# Thioredoxin Domain Recognition by a Nanobody: A Worked Example

The target is a thioredoxin domain-containing protein from Hymenolepididae.

Target sequence: MSVMLLRKVISLASRVPASAPQNAISFSVANFAKRTGIVHVQNYKEFKEICIDNEAPVIADFFASWCKPCAELSRRFDFLMEKYEDKVCLAKVDIDKVDEIISEYEILATPTVIAIKNGKEVSRFTGLKESEVIEKFIKEHTN

Starting nanobody sequence: QVQLVESGGGLVQPGRSLRLSCAASGYNFSILAMAWYRQAPGKQRELVASILGRSITNYADSVKGRFTISRDNGKNTVYLQMNSLKPEDTAVYYCNVWGSDYWGQGTQVTVSS

Backbone model:
Amino acid sequence: MSVMLLRKVISLASRVPASAPQNAISFSVANFAKRTGIVHVQNYKEFKEICIDNEAPVIADFFASWCKPCAELSRRFDFLMEKYEDKVCLAKVDIDKVDEIISEYEILATPTVIAIKNGKEVSRFTGLKESEVIEKFIKEHTN
Amino acid sequence: QVQLVESGGGLVQPGRSLRLSCAASGYNFSILAMAWYRQAPGKQRELVASILGRSITNYADSVKGRFTISRDNGKNTVYLQMNSLKPEDTAVYYCNVWGSDYWGQGTQVTVSS
């Protein structure tokens, strides 16, 4: 059995619910102690695994499907993350699917973007920003 | 800080309609939840209607079927359409951001002949 197959089996058996993680992202980043790249969070259990228990720095983008500026922010993030995929996790969190975080993080508006390091919020912004501001935020929280 | 401005109040006869608006400051975000409250003279402020996200609404029993809360997804504006107004609807109407101390200044609605 190859090392890659063994790691995938262990990760799926010990950390993942019956359904596979929604992300179509490479298995090389799934459910290990350090997860980077873009991840779509589907529920609160995944939120804890991806955003809280992650050794990598996390930028959580809290959005709603009905939020027009959220769609544009997500598009800007997708473009910018080409340079940072190996260094930071961008977690896209639909507040309608993960409603527990609304009170936990006091989300009053979307989009709200929160930098999380070692399971703790270290910075945030609310609302659509210019790409230069977004990239500065990514860079400040990549190390 | 979120700033809220209510408008659309006024004096109307029973049975008529009014539409209240609540505009939140800022254009690069969408407020998650908003509510309308009202306060009649000598009474406590009471919830009238609330909207969470796009379309999850709740109403006080006294206004169900007559009032409709809605929002403009592009403008951070929430509306209260008030049909079949009764003298008992006379109050100052306030909007509020869910779970916060952010309130508007209020708009007076008076229903009398």
């Amino acid at each position: 059995m190859s090392v890659m197959l063994l790691r995938k089996v262990i990760s799926l058996a010990s950390r993942v619910p019956a359904s596979a993680p929604q992300n179509a992202i490479s298995f090389s980043v799934a459910n290990f102690a350090k997860r980077t790249g873009i991840v779509h969070v589907q529920n609160y259990k995944e939120f804890k695994e991806i955003c809280i228990d992650n050794e990598a720095p996390v930028i959580a983008d809290f959005f709603a499907s009905w939020c027009k500026p959220c769609a544009e922010l997500s598009r800007r993030f997708d473009f910018l993350m080409e340079k940072y995929e190996d260094k930071v996790c961008l977690a896209k969190v639909d507040i309608d699917k993960v409603d527990e975080i609304i009170s936990e993080y006091e989300i009053l508006a979307t989009p709200t973007v929160i930098a999380i390091k070692n399971g703790k919020e270290v910075s945030r912004f609310t609302g659509l920003k210019e790409s230069e501001v977004i990239e500065k935020f990514i860079k400040e929280h990549t190390n | 800080q979120v700033q809220l401005v209510e408008s659309g109040g006024g004096l109307v006869q029973p049975g008529r309609s009014l539409r209240l608006s609540c505009a939140a400051s800022g254009y690069n975000f969408s407020i998650l939840a908003m509510a309308w409250y009202r306060q009649a003279p000598g009474k406590q402020r009471e919830l009238v209607a609330s909207i969470l996200g796009r379309s999850i609404t709740n109403y006080a029993d006294s206004v169900k079927g007559r009032f409709t809360i809605s929002r403009d997804n592009g403008k951070n504006t929430v509306y209260l359409q008030m049909n079949s107004l009764k003298p008992e609807d006379t109050a100052v109407y306030y909007c509020n951001v869910w779970g916060s101390d952010y309130w508007g200044q209020g708009t007076q609605v008076t229903v009398s002949s």

Structures and outcomes alike are computed, not measured: a model predicted each interface and judged the binding from it.

## The CDR1 loop and its neighbour G53

The first variant combined F29H in CDR1 with G53V in CDR2. It is predicted to bind far worse than the starting design, which was kept. F29 had rested on the target's A109, while G53 only grazed the target's W66. With both edits the model found no binding pose it could trust. Histidine is more polar than phenylalanine and probably suits A109 less well, but the two edits were not separated.

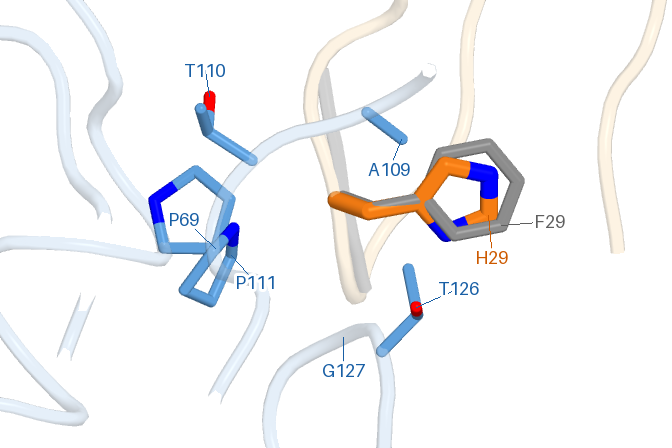
Close-up of F29H near target residues P69, A109 and P111, with the old side chain gray, the new one orange and the target blue. In every panel, a dashed line is a polar contact in that particular model; only those that persist from model to model count as bonds in the text.

The next variant carried S30H, I31Y and G53V, the first two in CDR1. These edits are predicted to be severely damaging, and the starting design stayed in place. S30 had lain against the target's W66 and C67, its backbone hydrogen-bonded to the backbone of T110; I31 had touched W66, L108 and A109 only lightly. No dependable pose remained. Two much larger side chains may have crowded the loop, though G53V was present again.

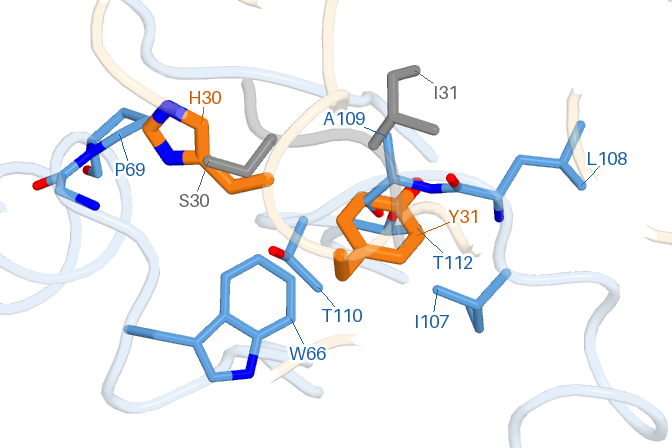
Close-up of S30H and I31Y near target residues W66, L108, A109 and T110, laid onto the earlier design's pose.

Three CDR1 edits followed together: S30A, I31R and L32F. This variant ranks far lower than the best design so far, still the starting one. L32 had covered the target's W66, I95 and I102, with a backbone-to-backbone hydrogen bond to L108. The model again gave no reliable placement. A likely contributor is the charge that I31R brings beside the nonpolar L108 and A109, but any of the three could be responsible.

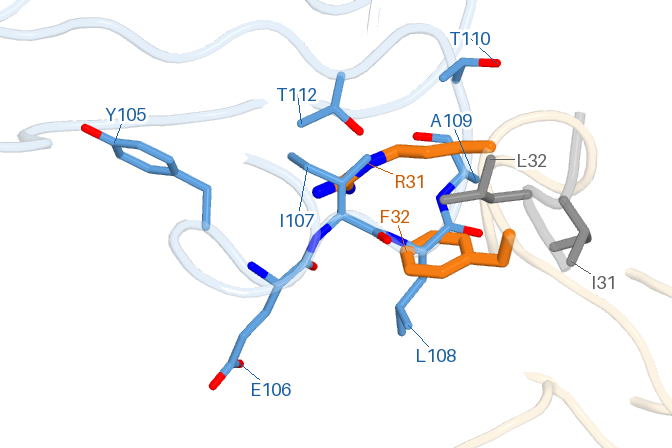
Close-up of I31R and L32F near target residues I107, L108 and A109, laid onto the earlier design's pose.

## CDR2 over W66, with CDR3 alongside

The next variant paired R54I in CDR2 with W98F in CDR3. It is predicted to bind better, and both edits were carried forward. I54 lies against the target's W66 just as R54 did, and F98 grazes L108 as W98 had. The listed contacts therefore barely change. One plausible inference is that a nonpolar side chain suits the face of W66 better than a charged one.

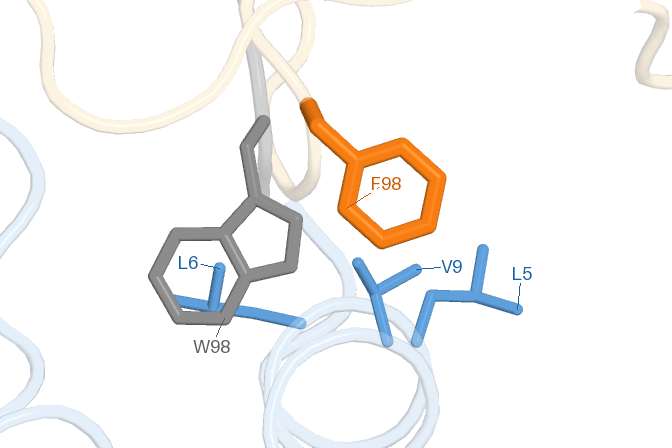
Close-up of W98F near target residues L5, L6 and V9, with the old binder laid onto the new pose.

S30I in CDR1 and G53F in CDR2 were then combined. The pair is predicted to be advantageous, and it became the best design so far. I30 kept the backbone hydrogen bond to the target's T110 and the contacts with W66 and C67, and added P69. F53 turned a glancing touch on W66 into firm contact with W66, I95 and I102, while the unedited L32 also reached A109. Larger nonpolar side chains probably bury more of this nonpolar surface.

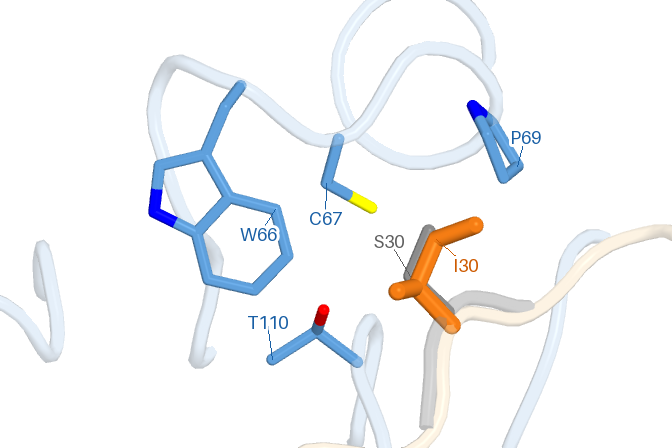
Close-up of S30I near target residues W66, C67, P69 and T110.

## CDR1 and CDR2 side by side

Next came F29Y with I31T, both in CDR1. This variant is expected to be a weaker binder, so neither edit was kept. Y29 still rested on the target's A109, and T31 still brushed L108 and A109, as I31 had. The contacts do not explain the drop; the added polarity at both positions is a possible cause.

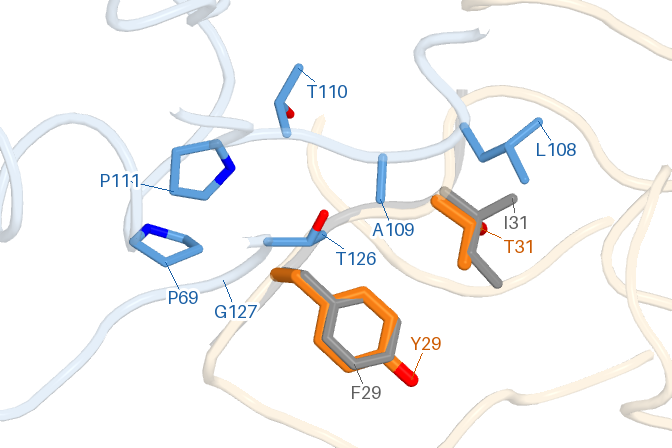
Close-up of F29Y and I31T near target residues L108, A109 and T110.

L32A in CDR1 was tried with F53Y in CDR2. Together they are predicted to be severely damaging, and the best design so far stood. L32 had been a hub, touching the target's W66, I95, I102, I107, L108, A109 and T110, while F53 covered W66, I95 and I102. The variant produced no trustworthy pose. Alanine is probably too small to fill the space leucine held, though the tyrosine's added hydroxyl could also have hurt.

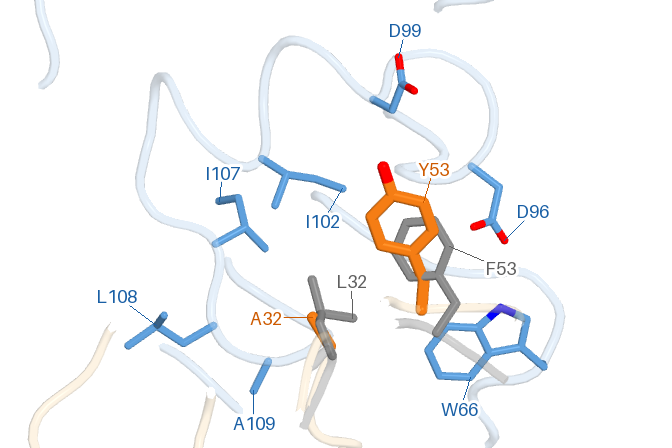
Close-up of L32A and F53Y near target residues W66, I102, L108 and A109.

I31V, F53T and S100R spanned all three loops. The variant ranks lower than the best design so far, which was retained. V31 grazed the target's L108 and A109 much as I31 had. T53, however, lost W66 and I95 and only skimmed I102, and R100 gave up the contact S100 had made with L108. L52 gained I102 as L32 lost it. The small, polar threonine is probably a poor replacement for phenylalanine on this nonpolar patch.

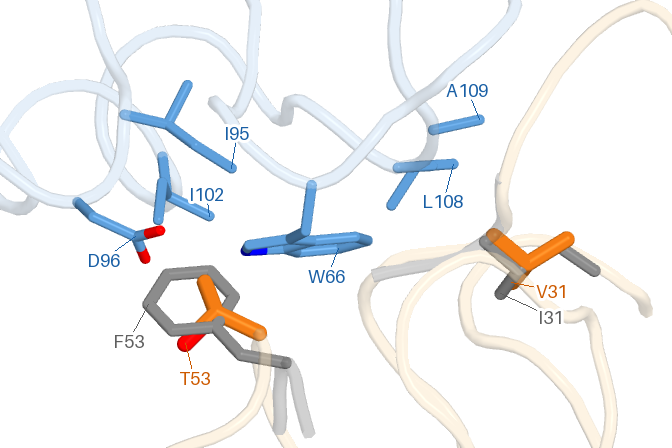
Close-up of I31V and F53T near target residues W66, I95, I102 and L108.

F29A and I30G in CDR1 were joined by S100Y in CDR3. The combination is predicted to bind worse, and was not carried forward. The whole pose shifted. A29 left the target's A109 for faint touches on P69 and T110; G30 kept backbone hydrogen bonding to T110 but lost W66, C67 and P69; Y100 lost L108. N28 also lost its contacts with L128, although A33 gained some with L108. Stripping two nonpolar side chains from CDR1 probably weakened its hold.

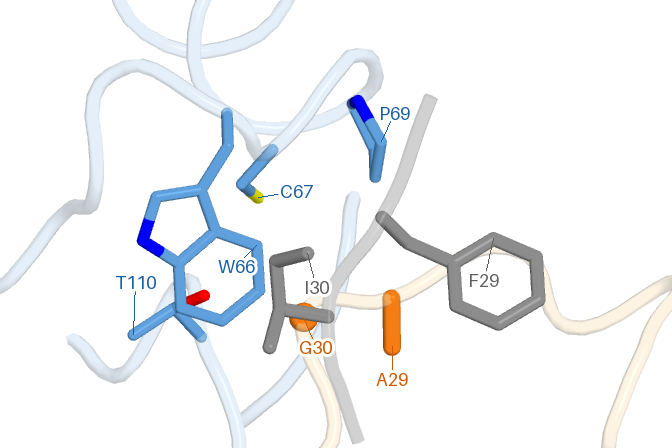
Close-up of F29A and I30G near target residues W66, C67, P69 and T110, with the old binder laid onto the new pose.

## The stretch from N28 to I30, and I54

N28Y and I30L, both in CDR1, made up the next variant. It is expected to be a weaker binder, and the best design so far did not change. Y28 preserved both the backbone-to-backbone hydrogen bond and the side-chain contact with the target's L128. L30 kept W66, C67 and the backbone bond to T110, but lost P69. Leucine's different branching may fit less well here than isoleucine's.

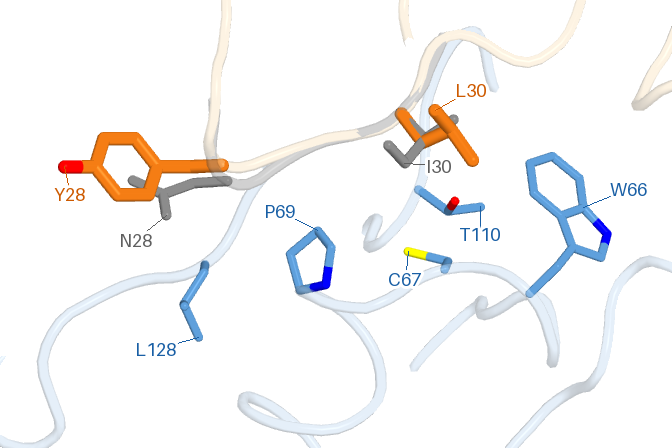
Close-up of N28Y and I30L near target residues W66, C67, P69 and L128.

I30S was then combined with I54K in CDR2. This variant is predicted to bind worse, and both isoleucines stayed. S30 kept the target's C67 and the backbone bond to T110 but lost W66 and P69. K54 exchanged its place on W66 for a salt bridge with D96. Elsewhere, F53 lost W66 and L32 lost I102, while F29 gained G127 and A33 gained L108. The new charge pairing apparently did not repay the lost nonpolar contact.

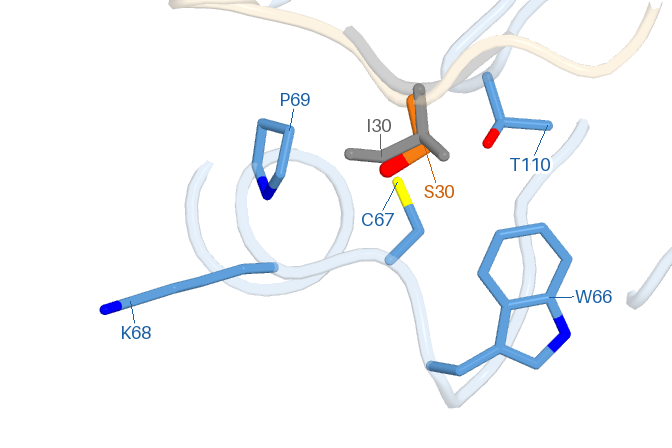
Close-up of I30S near target residues W66, C67, P69 and T110.

N28L came next, together with I30N. The pair is predicted to be severely damaging, and was set aside. L28 held the same contacts with the target's L128 as N28, including the backbone bond. N30 kept W66, C67 and the backbone bond to T110 but lost P69; L32 lost I102, and N73 gained W66. Asparagine's polar side chain probably suits this nonpolar pocket poorly, though the contacts alone hardly account for so large a fall.

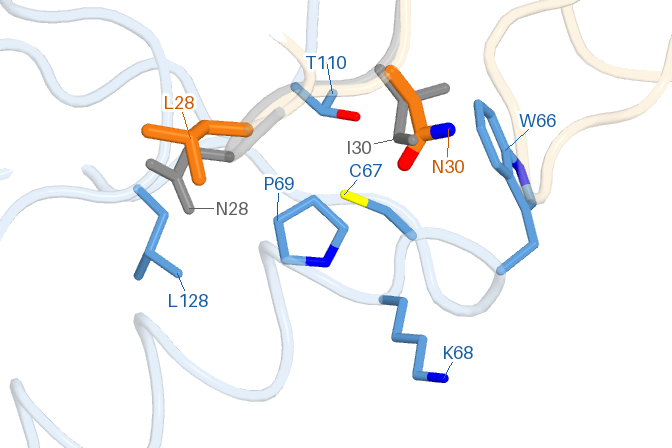
Close-up of N28L and I30N near target residues W66, C67, P69 and L128, with the old binder laid onto the new pose.

## Positions 32, 53 and 56

L32V in CDR1 was joined by F53L and I56R in CDR2. The variant is predicted to bind better, and all three edits were carried forward. V32 gave up the target's W66 and T110 but kept I95, I102, I107, L108, A109 and its backbone bond to L108. L53 held W66, I95 and I102 and added D96. I56 had made no steady contact; R56 formed a salt bridge with D99 and a side-chain hydrogen bond to the backbone of D96. Placing a positive charge beside acidic residues is a likely benefit, but its share is unknown.

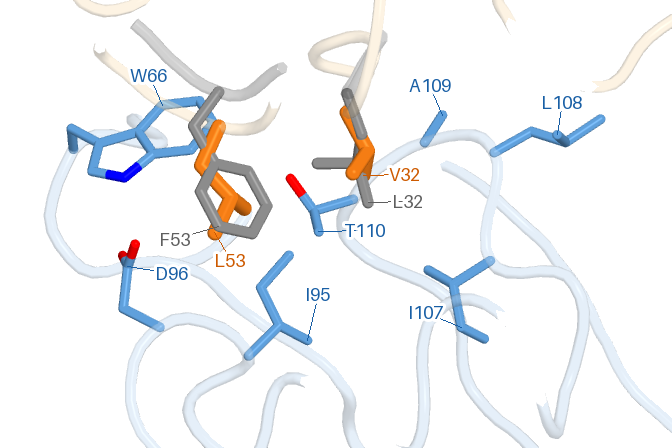
Close-up of L32V and F53L near target residues W66, I95, D96 and L108.

V32I and L53F were tested on this new background. The pair ranks lower than the best design so far, and V32 and L53 remained. I32 lost the target's I102 but otherwise kept V32's contacts, including the backbone bond to L108. F53 kept W66, I95 and I102 but lost D96. The bulkier side chains may fit less neatly together.

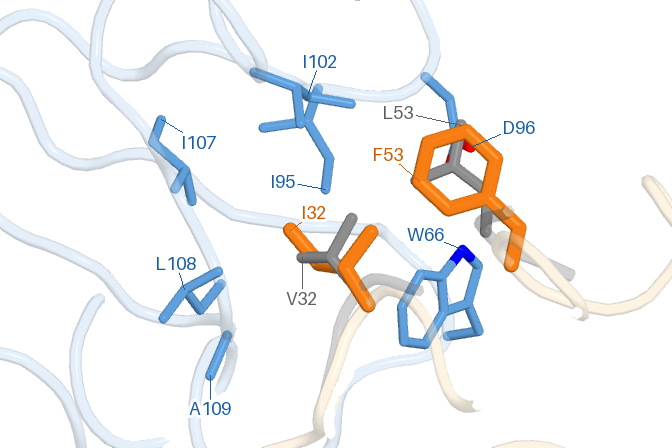
Close-up of V32I and L53F near target residues W66, I95, D96 and I102.

Three CDR2 edits, L53I, I54Y and R56K, were then made at once. They are predicted to make binding worse, and none was kept. I53 held only the target's W66, losing I95, D96 and I102. Y54 stayed on W66 and added D96. K56 retained the salt bridge with D99 but lost the hydrogen bond to the backbone of D96. Lysine carries the same charge as arginine but has fewer hydrogen-bonding groups, which may be part of the reason.

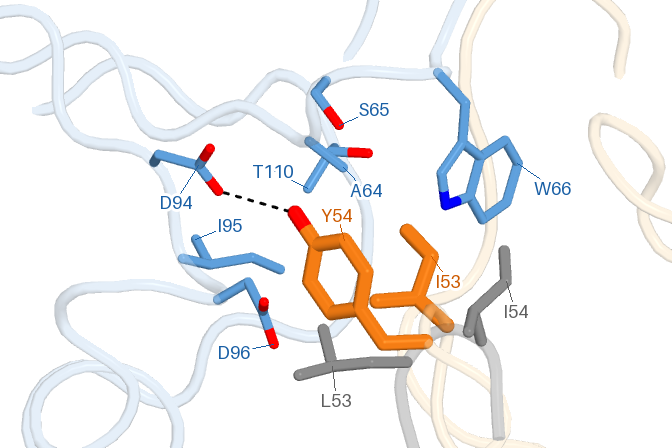
Close-up of L53I and I54Y near target residues W66, I95 and D96.

The last variant combined N28D, I30S and V32L, all in CDR1. It is predicted to bind far worse, leaving the best design so far unchanged. D28 kept N28's contacts with the target's L128, and S30 lost only P69. L32 even regained W66 and T110, and every backbone bond survived. The contacts do not explain so large a drop; the polar serine and the new negative charge are possible causes.

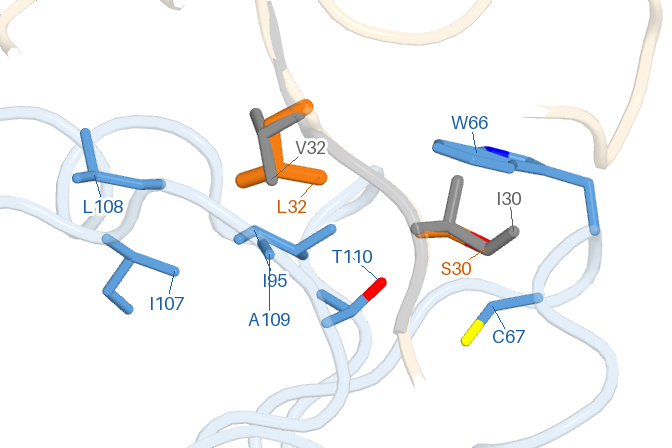
Close-up of I30S and V32L near target residues W66, C67, L108 and T110.

The overall best is therefore the variant that introduced L32V, F53L and I56R, which also carries S30I, R54I and W98F. It is predicted to bind far better than the starting design.

Final nanobody sequence: QVQLVESGGGLVQPGRSLRLSCAASGYNFIIVAMAWYRQAPGKQRELVASILLISRTNYADSVKGRFTISRDNGKNTVYLQMNSLKPEDTAVYYCNVFGSDYWGQGTQVTVSS

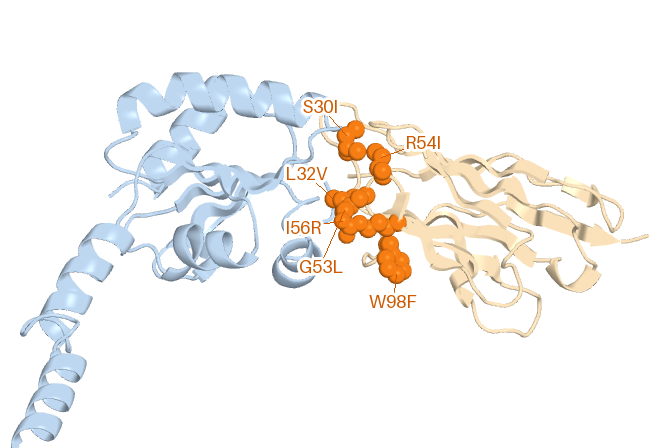
The whole final complex, target pale blue and binder pale orange, with side chains that differ from the start as orange spheres.

## What this target wants from a binder

The predictions favor a nonpolar CDR1 and CDR2 surface over the target's W66, I95, I102 and the 107–110 loop, with positive charge at the edge near D96 and D99. Most edits came in groups, so these lessons concern patterns, not proven single causes.

Position 30 favors isoleucine: glycine, serine, leucine and asparagine each lost P69 in variants that ranked lower. Position 32 favors a mid-sized nonpolar side chain, valine above all; alanine and phenylalanine appeared in variants without a reliable pose. At 53, leucine did best and phenylalanine was useful earlier, whereas valine, tyrosine, threonine and isoleucine all appeared in losing variants. Position 54 favors isoleucine against W66, over lysine or tyrosine.

Position 56 favors arginine, which reaches both D96 and D99; lysine kept only the salt bridge. At 28, 29, 31 and 100, no replacement of N, F, I or S appeared in a winning variant, so keeping them is the cautious choice. The role of F98 remains unresolved.

What to avoid, on these predictions, is polar or charged side chains at 30 and 31, shrinking position 32 to alanine, and giving up nonpolar contact with W66 for a salt bridge at 54.